# Reshaping a minibinder against a MerR-type protein

The starting design was a helical minibinder of 72 residues, modelled against a largely helical site on an HTH merR-type domain-containing protein.

Target sequence, possibly a single domain of the protein: MQAITIGEASRRTGWSPRMLRYLEQTGLVAPRRTNASYRRYGIRELNQLSALGELRRRFGVELSELTFALRLRRDPELRAAVETWLEGTSVPASDDVSPAWFEWEQRKHERLLAARDAA

Starting binder sequence: MLSAREKKQRFLLIIAFVDILYDDDEEVFISILERMDPEFLIRLYDFVDENSDDPSYKELVEKVIKKKKKKQ

Structure prediction before any mutation:
């Protein structure tokens, strides 16, 4: 199968073109660009789009949660903080309070999505 | 409303989803799986079965599930 345009990807996957551009902006999908800067979606990107849709539909995962997890791959300080949180002691006050940086990142991504999802 | 433990378990599941979708270090992936409760591992297994062509992810998840069931 040849790589397809954003319009064809939208029709095949059910993601709106606006959402496809958002998914690219966040790094969740990385379509190739032609010399004229048109987006091209191959089989890898289409499989990613299908899986992302399933995560939202069946598992209730927010895109902001996925982008945060993706960021951990390239940010060692953030990864270390998350690891401390995951392994940390469960004191009553800290059990009910997520680390401020985690909540800040969640709200930042929710604001980016607000026009579409009202998150 | 999720408890603190459930929030951590949900986040572990989300990290595992990203590791599968974007290929990560197998050793890191196993370390994540070892921290997950069986109910979350079962959800991950369903996702891997449907969304990954790489049998190694499915095999790793199955192995950890079996290990945790023996502990019970």
């Amino acid at each position: 199968m040849q790589a397809i345009t954003i319009g064809e990807a939208s029709r095949r996957t059910g993601w709106s073109p606006r959402m496809l551009r958002y998914l690219e902006q966040t790094g969740l999908v990385a379509p190739r660009r032609t010399n004229a800067s048109y987006r091209r979606y191959g089989i890898r990107e289409l499989n990613q789009l299908s899986a992302l849709g399933e995560l939202r539909r069946r598992f209730g995962v927010e895109l902001s949660e996925l982008t945060f997890a993706l960021r951990l791959r390239r940010d060692p300080e953030l990864r270390a903080a998350v690891e401390t949180w995951l392994e940390g002691t469960s004191v009553p006050a800290s059990d009910d309070v997520s680390p401020a940086w985690f909540e800040w990142e969640q709200r930042k991504h929710e604001r980016l999505l607000a026009a579409r999802d009202a998150a | 409303m999720l408890s603190a433990r459930e929030k951590k378990q949900r986040f572990l599941l989300i990290i595992a989803f990203v590791d599968i979708l974007y290929d990560d270090d197998e050793e890191v992936f196993i370390s994540i799986l070892e921290r997950m409760d069986p109910e979350f591992l079962i959800r991950l297994y369903d996702f891997v079965d449907e969304n990954s062509d790489d049998p190694s992810y499915k095999e790793l998840v199955e192995k950890v599930i079996k290990k945790k069931k023996k502990k019970q």

The binder's first helix laid Phe11, Ile14, Ile15, Phe17 and Val18 against a mostly hydrophobic surface, while Phe47 reached in from its third helix. Salt bridges included one from binder Arg10 to target Glu65 and another from binder Asp24 to target Arg73.

All structures and binding effects here were inferred by computation, not observed. Each mutant was built on and compared with the parent, the best binder up to that point.

## The first helix and the loop after it

K8W, L12I, I14L and L21V, placed in the starting design, shifted predicted binding very unfavorably. Binder Lys8 had hydrogen-bonded to the backbone of target Trp85, a bond that a rigid indole might not reproduce, and binder Ile14 had rested on target Val61, Glu65 and Leu66. The mutant could not be positioned reliably, so the cause stayed unclear and all four mutations were dropped.

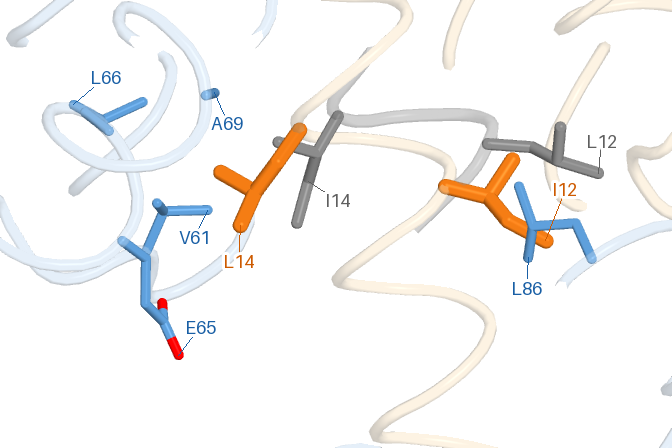
I14L and L12I near target Val61, Glu65, Leu66 and Leu86, with old side chains gray, new ones orange and target residues blue. Throughout, dashed lines are the polar contacts of just the one model drawn; a bond that most other predictions lack is treated as absent in the text.

After F11L and D23G, the binder was predicted to hold the target more tightly than the parent did. Binder Phe11 had spanned target Phe68, Leu72, Val82, Trp85 and Phe102, whereas leucine settled against just Phe68 and Trp85. Binder Gly23 only grazed target Arg73, to which the aspartate's backbone had hydrogen-bonded. Thinner contacts did not explain the gain, though an easier fit or a more flexible loop might have. Both mutations were carried forward.

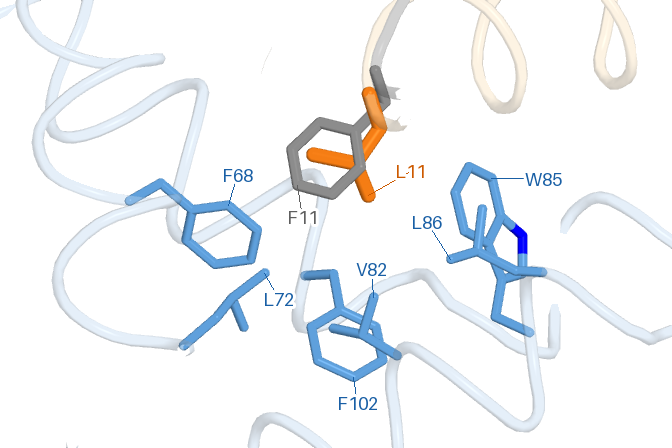
F11L among target Phe68, Leu72, Val82, Trp85 and Phe102.

K7Q with L21V probably improved binding, according to the prediction. Binder Gln7 gave up the lysine's salt bridge to target Glu103 and only brushed Trp85. Binder Val21 nestled against target Gln48, which leucine had hardly reached, and the binder shifted so that its Tyr22 met Gln48 too. The shorter valine may have allowed closer seating, but neither mutation was tested alone. This mutant became the parent.

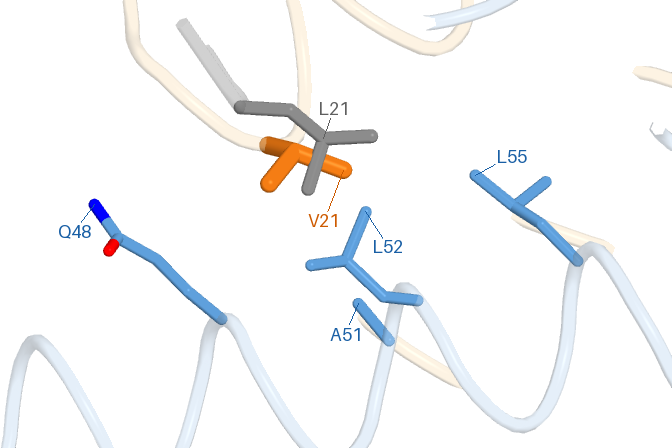
L21V beside target Gln48, Ala51, Leu52 and Leu55.

E6V, V18Q, G23D and F40I were together computed to be strongly affinity-reducing, and were discarded. Binder Val18 had sat against target Leu66, Ala69 and Leu70. Glutamine found a hydrogen bond to the Leu66 backbone, but its amide plausibly suited this oily patch poorly. The binder moved, its positions 19 and 23 lost their bonds to target Arg73, and its Tyr22 left target Leu70. Binder positions 6 and 40 made no lasting contact.

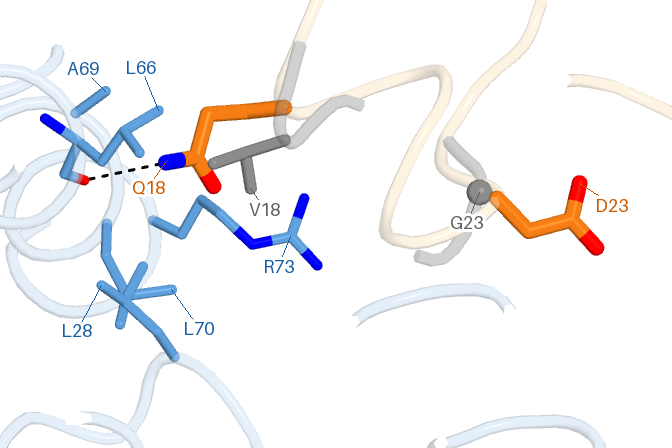
V18Q and G23D with target Leu66, Ala69, Leu70 and Arg73.

The binder with R10L, L12S, D53Q and Q72K was expected to bind far less avidly than the parent, which was kept. Leucine could supply neither binder Arg10's salt bridge to target Glu65 nor its hydrogen bond to the target's Gly60 backbone. Serine offered little to replace binder Leu12 against target Leu86, while the other two positions had made little or no contact. With no dependable model of the complex, these explanations remained guesses.

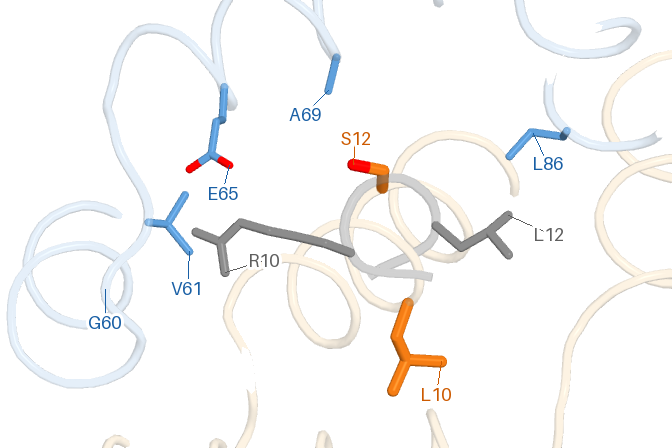
R10L and L12S, laid onto the parent's pose, near target Gly60, Glu65 and Leu86.

## Aromatic contacts and the area around target Arg73

Introducing E6D, Y22W, L41F and F47W into the parent shifted modelled binding sharply for the worse. Binder Trp22 kept the hydrogen bond to the backbone of target Leu28 but traded Gln48 for Leu52. Binder Trp47 covered target Ala51, Leu55 and Phe59, as phenylalanine had, and the other two mutations lay off the interface. The larger rings may have disturbed their neighbors, since binder Gly23 and Asn51 let go of target Arg73 and Glu54, respectively. None of the mutations was retained.

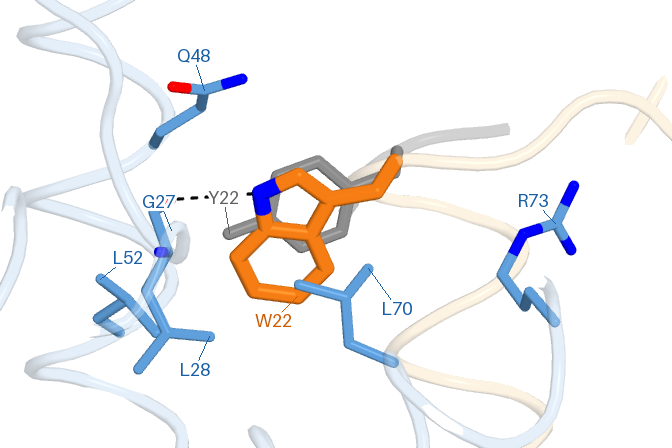
Y22W near target Leu28, Gln48, Leu52 and Leu70.

After M1S, D19Y, D24L and V64F, the binder's predicted grip was tighter than the parent's. Both aspartates had formed salt bridges with target Arg73. Now binder Leu24 lay against that arginine and Tyr19 skimmed it, while a shift brought binder Val21 onto target Ala51. Exposed salt bridges often contribute little because water competes for the charges, so packing may have been a fair exchange. Binder positions 1 and 64 stayed clear of the target but could have acted indirectly. All four mutations entered the parent.

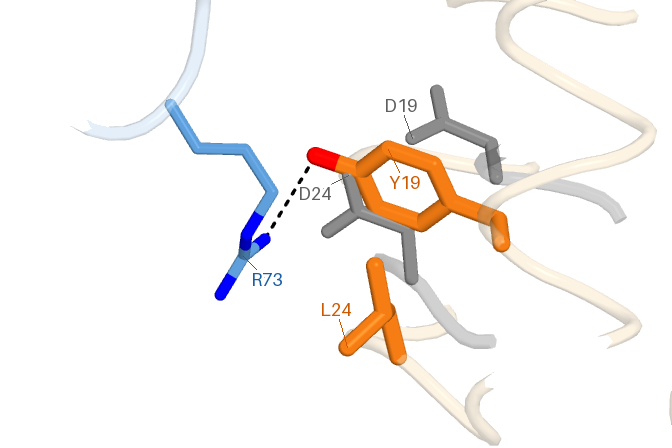
D24L and D19Y around target Arg73.

## The binder's body and its contact face

L33V with Y57F probably impaired binding, as modelled, and was not kept. Neither binder position engaged the target before or after. Target Arg73 exchanged binder Leu24 for Tyr19 as its packing partner, but the contacts offered no clear explanation.

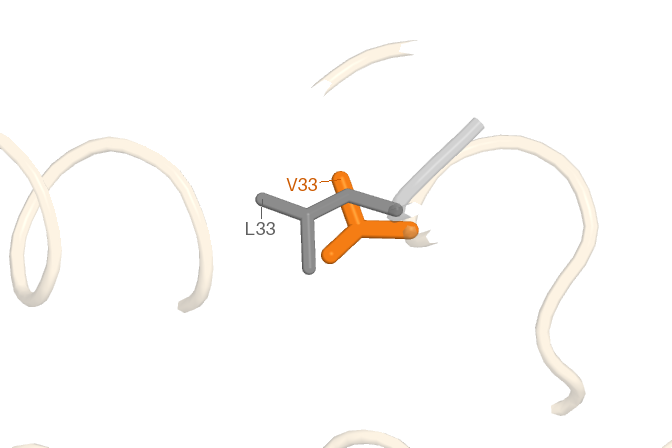
L33V in the binder, with no target residue close enough to be drawn.

The prediction marked R10W with V18L as strongly affinity-reducing. Binder Trp10 leaned on target Val61 and hydrogen-bonded to Glu65, but lacked arginine's salt bridge and its bond to target Gly60. Binder Leu18 lost valine's contact with target Leu66, and binder Tyr22 came off target Leu70. Lost charge, extra bulk or both could have been responsible. The parent stood.

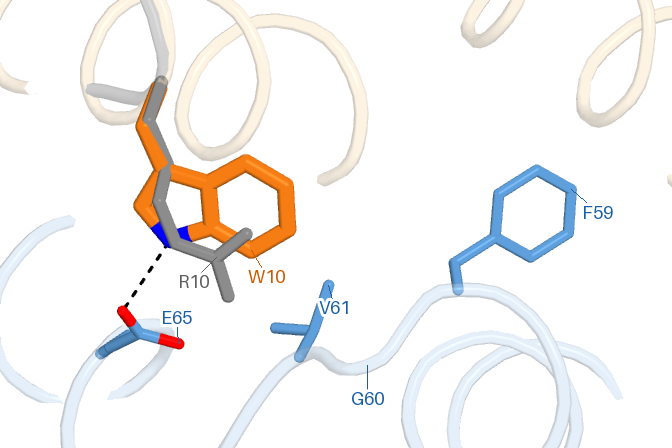
R10W beside target Phe59, Gly60, Val61 and Glu65.

With L12W, I14F, Y19E and E50D, the binder was expected to bind less avidly than the parent. Binder Trp12 still touched target Leu86 and binder Asp50 still paired with target Arg58, but binder Phe14 no longer reached target Leu66. Binder Glu19 restored a salt bridge to target Arg73 as binder Leu24 lost its hold there. That bridge apparently could not offset the other changes, and the mutant was set aside.

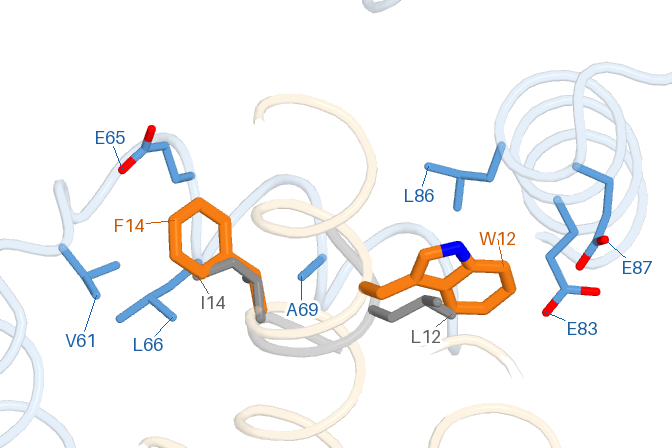
I14F and L12W near target Val61, Glu65, Leu66 and Leu86.

## The third helix and its surroundings

Y22T and N51R, placed in the parent, shifted computed binding unfavorably and were dropped. Binder Arg51 gained a salt bridge to target Glu54 and a hydrogen bond to the target's Asn47 backbone, and binder Thr22 bonded to target Arg73. However, tyrosine's packing on target Leu28, Gln48 and Leu70 was gone, along with its bond to the Leu28 backbone. The ring may have been worth more than the new polar contacts.

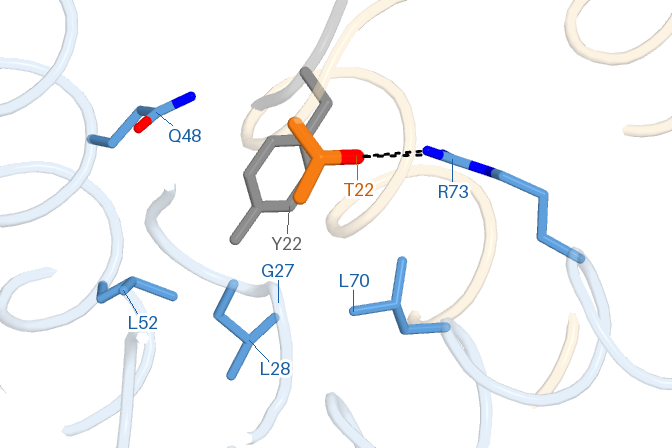
Y22T among target Leu28, Gln48, Leu70 and Arg73.

After V28E and E50N, the modelled binder held on about as tightly as the parent, which stayed in place. Binder Glu28 gained a salt bridge to target Arg73. Binder Glu50 had been attracted to target Arg58 but close to the like charge of target Glu54, so asparagine may have removed a benefit and a penalty together.

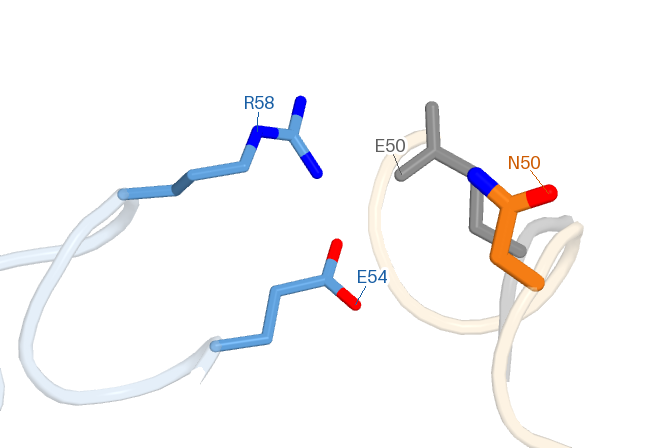
E50N beside target Glu54 and Arg58.

Y19L with F47W probably impaired binding severely, by the prediction. Binder Leu19 lost tyrosine's faint touch on target Arg73, and binder Leu24 also disengaged. Binder Trp47 stayed on target Leu55 and Phe59, but both it and binder Val21 lost target Ala51. This second discarded mutant carrying F47W suggested, without isolating the effect, that an indole was too large here.

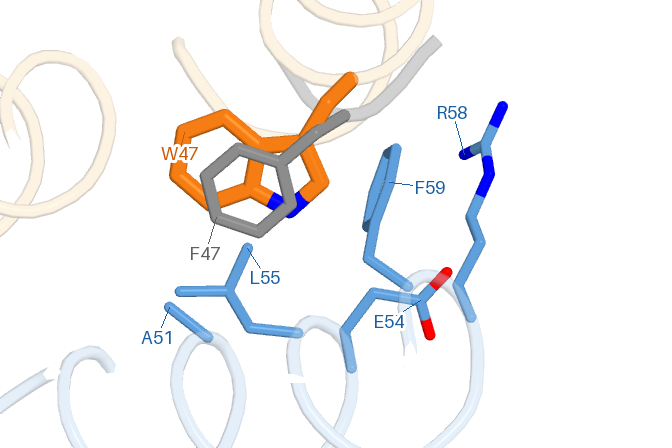
F47W near target Ala51, Leu55 and Phe59.

Q7N, K8R, F17I and E50Q were classed as strongly affinity-reducing in the computation, and were not retained. In the parent, binder Gln7 and Lys8 lay against target Trp85, and binder Phe17 covered target Leu55, Phe59 and Val61. Losing that ring or altering the lysine could have been costly, but no trustworthy placement of the mutant emerged to show it.

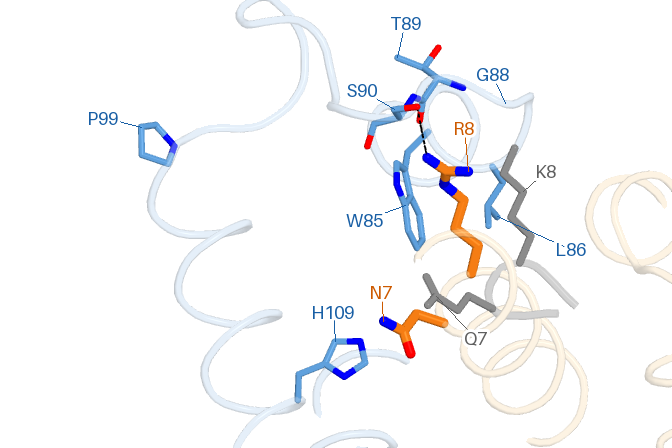
K8R and Q7N near target Trp85, Leu86 and Gly88.

The binder with D49K and E50N was expected to bind about as avidly as the parent, and did not replace it. Neither new side chain made steady contact. Binder Asp46 took over the salt bridge to target Arg58, further suggesting that binder Glu50 was dispensable.

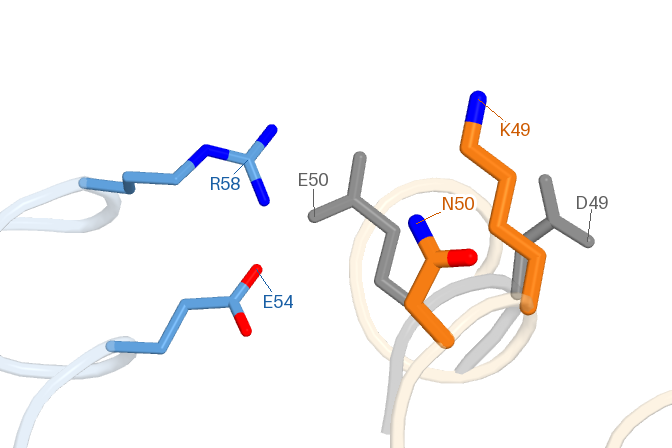
E50N and D49K with target Glu54 and Arg58.

E26L and R43Q left predicted binding about where it was, so the parent remained. Binder position 26 stayed off the target, and binder Gln43 grazed target Phe59 just as arginine had. The bridge from binder Glu50 to target Arg58 disappeared at no evident cost.

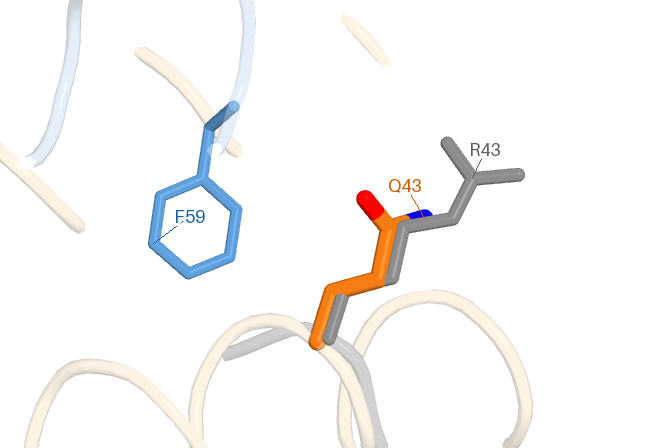
R43Q beside target Phe59.

## The patch around target Leu55 and the binder's edges

After R10H and F17M, the binder was predicted to hold on far more loosely than the parent. Binder His10, shorter and usually uncharged, made neither of arginine's bonds. Binder Met17 kept target Leu55 and Phe59 but lost Val61. The binder shifted, pulling its Ile14 off target Leu66 and its Val18 off target Leu70. Either mutation might have started this loosening, and both were dropped.

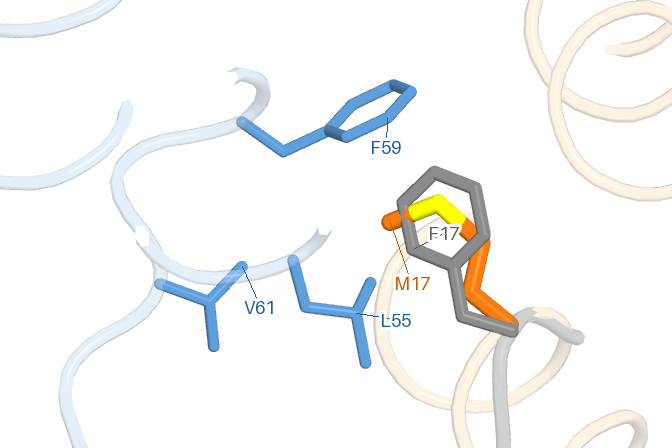
F17M against target Leu55, Phe59 and Val61.

I15V with F47Y probably weakened binding in the model, and was not kept. Binder Val15, a carbon smaller than isoleucine, scarcely reached its former partner, target Leu72. Binder Tyr47 traded target Ala51 for Glu54 while keeping Leu55 and Phe59. Both changes plausibly eroded hydrophobic packing.

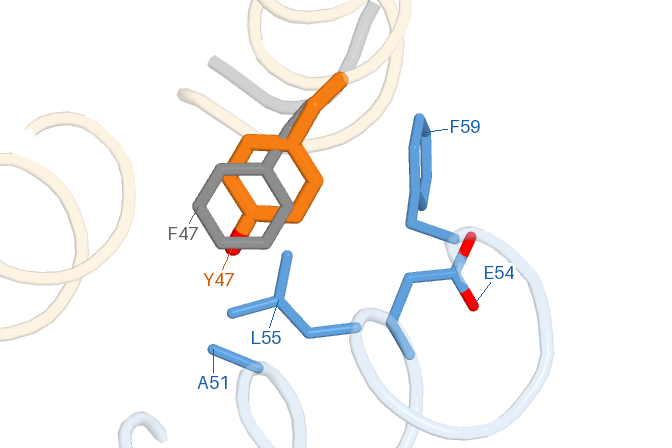
F47Y near target Ala51, Glu54, Leu55 and Phe59.

R5H with G23D was computed to be affinity-neutral, and the parent was retained. Neither binder position had a stable target contact before or after. This hinted that G23D had not driven the earlier loss alongside V18Q, although the parent had since changed.

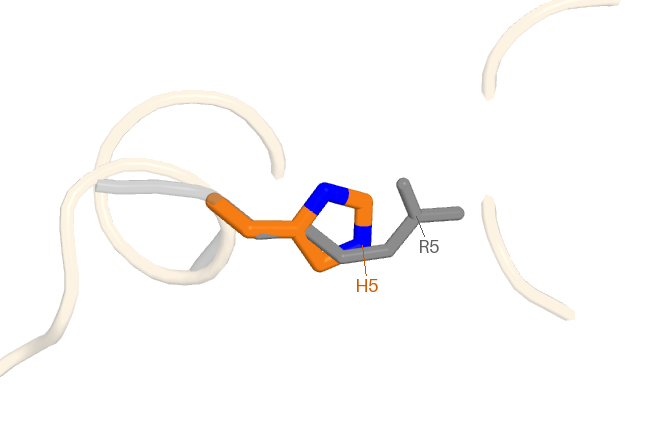
R5H in the binder, with no target residue near enough to be drawn.

## The whole interface

The best design carried M1S, K7Q, F11L, D19Y, L21V, D23G, D24L and V64F. It was predicted to bind far better than the starting design, and its interface was modelled with confidence.

Final binder sequence: SLSAREQKQRLLLIIAFVYIVYGLDEEVFISILERMDPEFLIRLYDFVDENSDDPSYKELVEKFIKKKKKKQ

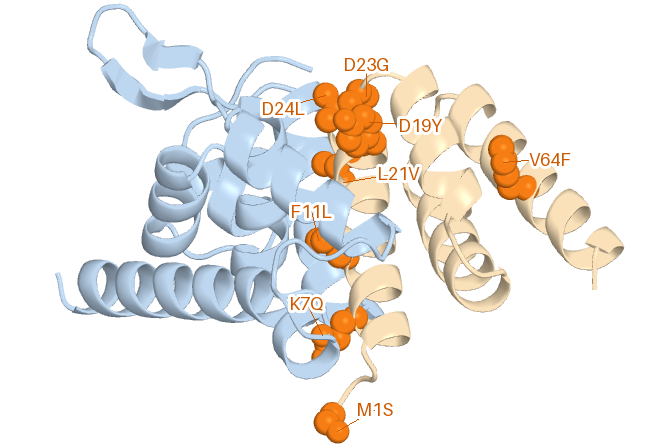
The final complex, with the target pale blue, the binder pale orange and the side chains that differ from the start as orange spheres.

The predictions favored a closely fitted hydrophobic face on the binder's first helix. Its Leu11, Leu12 and Ile15 covered the target around Phe68, Leu72, Trp85 and Leu86, while its Ile14 and Val18 met target Val61, Leu66, Ala69 and Leu70. Smaller side chains at binder positions 11 and 21 accompanied gains. Aromatic rings were favored at binder Phe17 and Phe47, over target Leu55 and Phe59, and at binder Tyr22, against target Leu28.

Among polar contacts, the predictions favored keeping binder Arg10 for target Gly60 and Glu65, and, less certainly, binder Lys8 for the backbone of target Trp85. Salt bridges to target Arg58 and Arg73 appeared optional, and the best design met Arg73 with a leucine instead.

The predictions argued against replacing binder Arg10, putting glutamine or leucine at position 18, exchanging Tyr22 for threonine or tryptophan, or enlarging Phe47. Because mutations always came in groups, these preferences were inferences, best supported at binder positions 10 and 47, where different replacements repeatedly accompanied weaker predicted binding.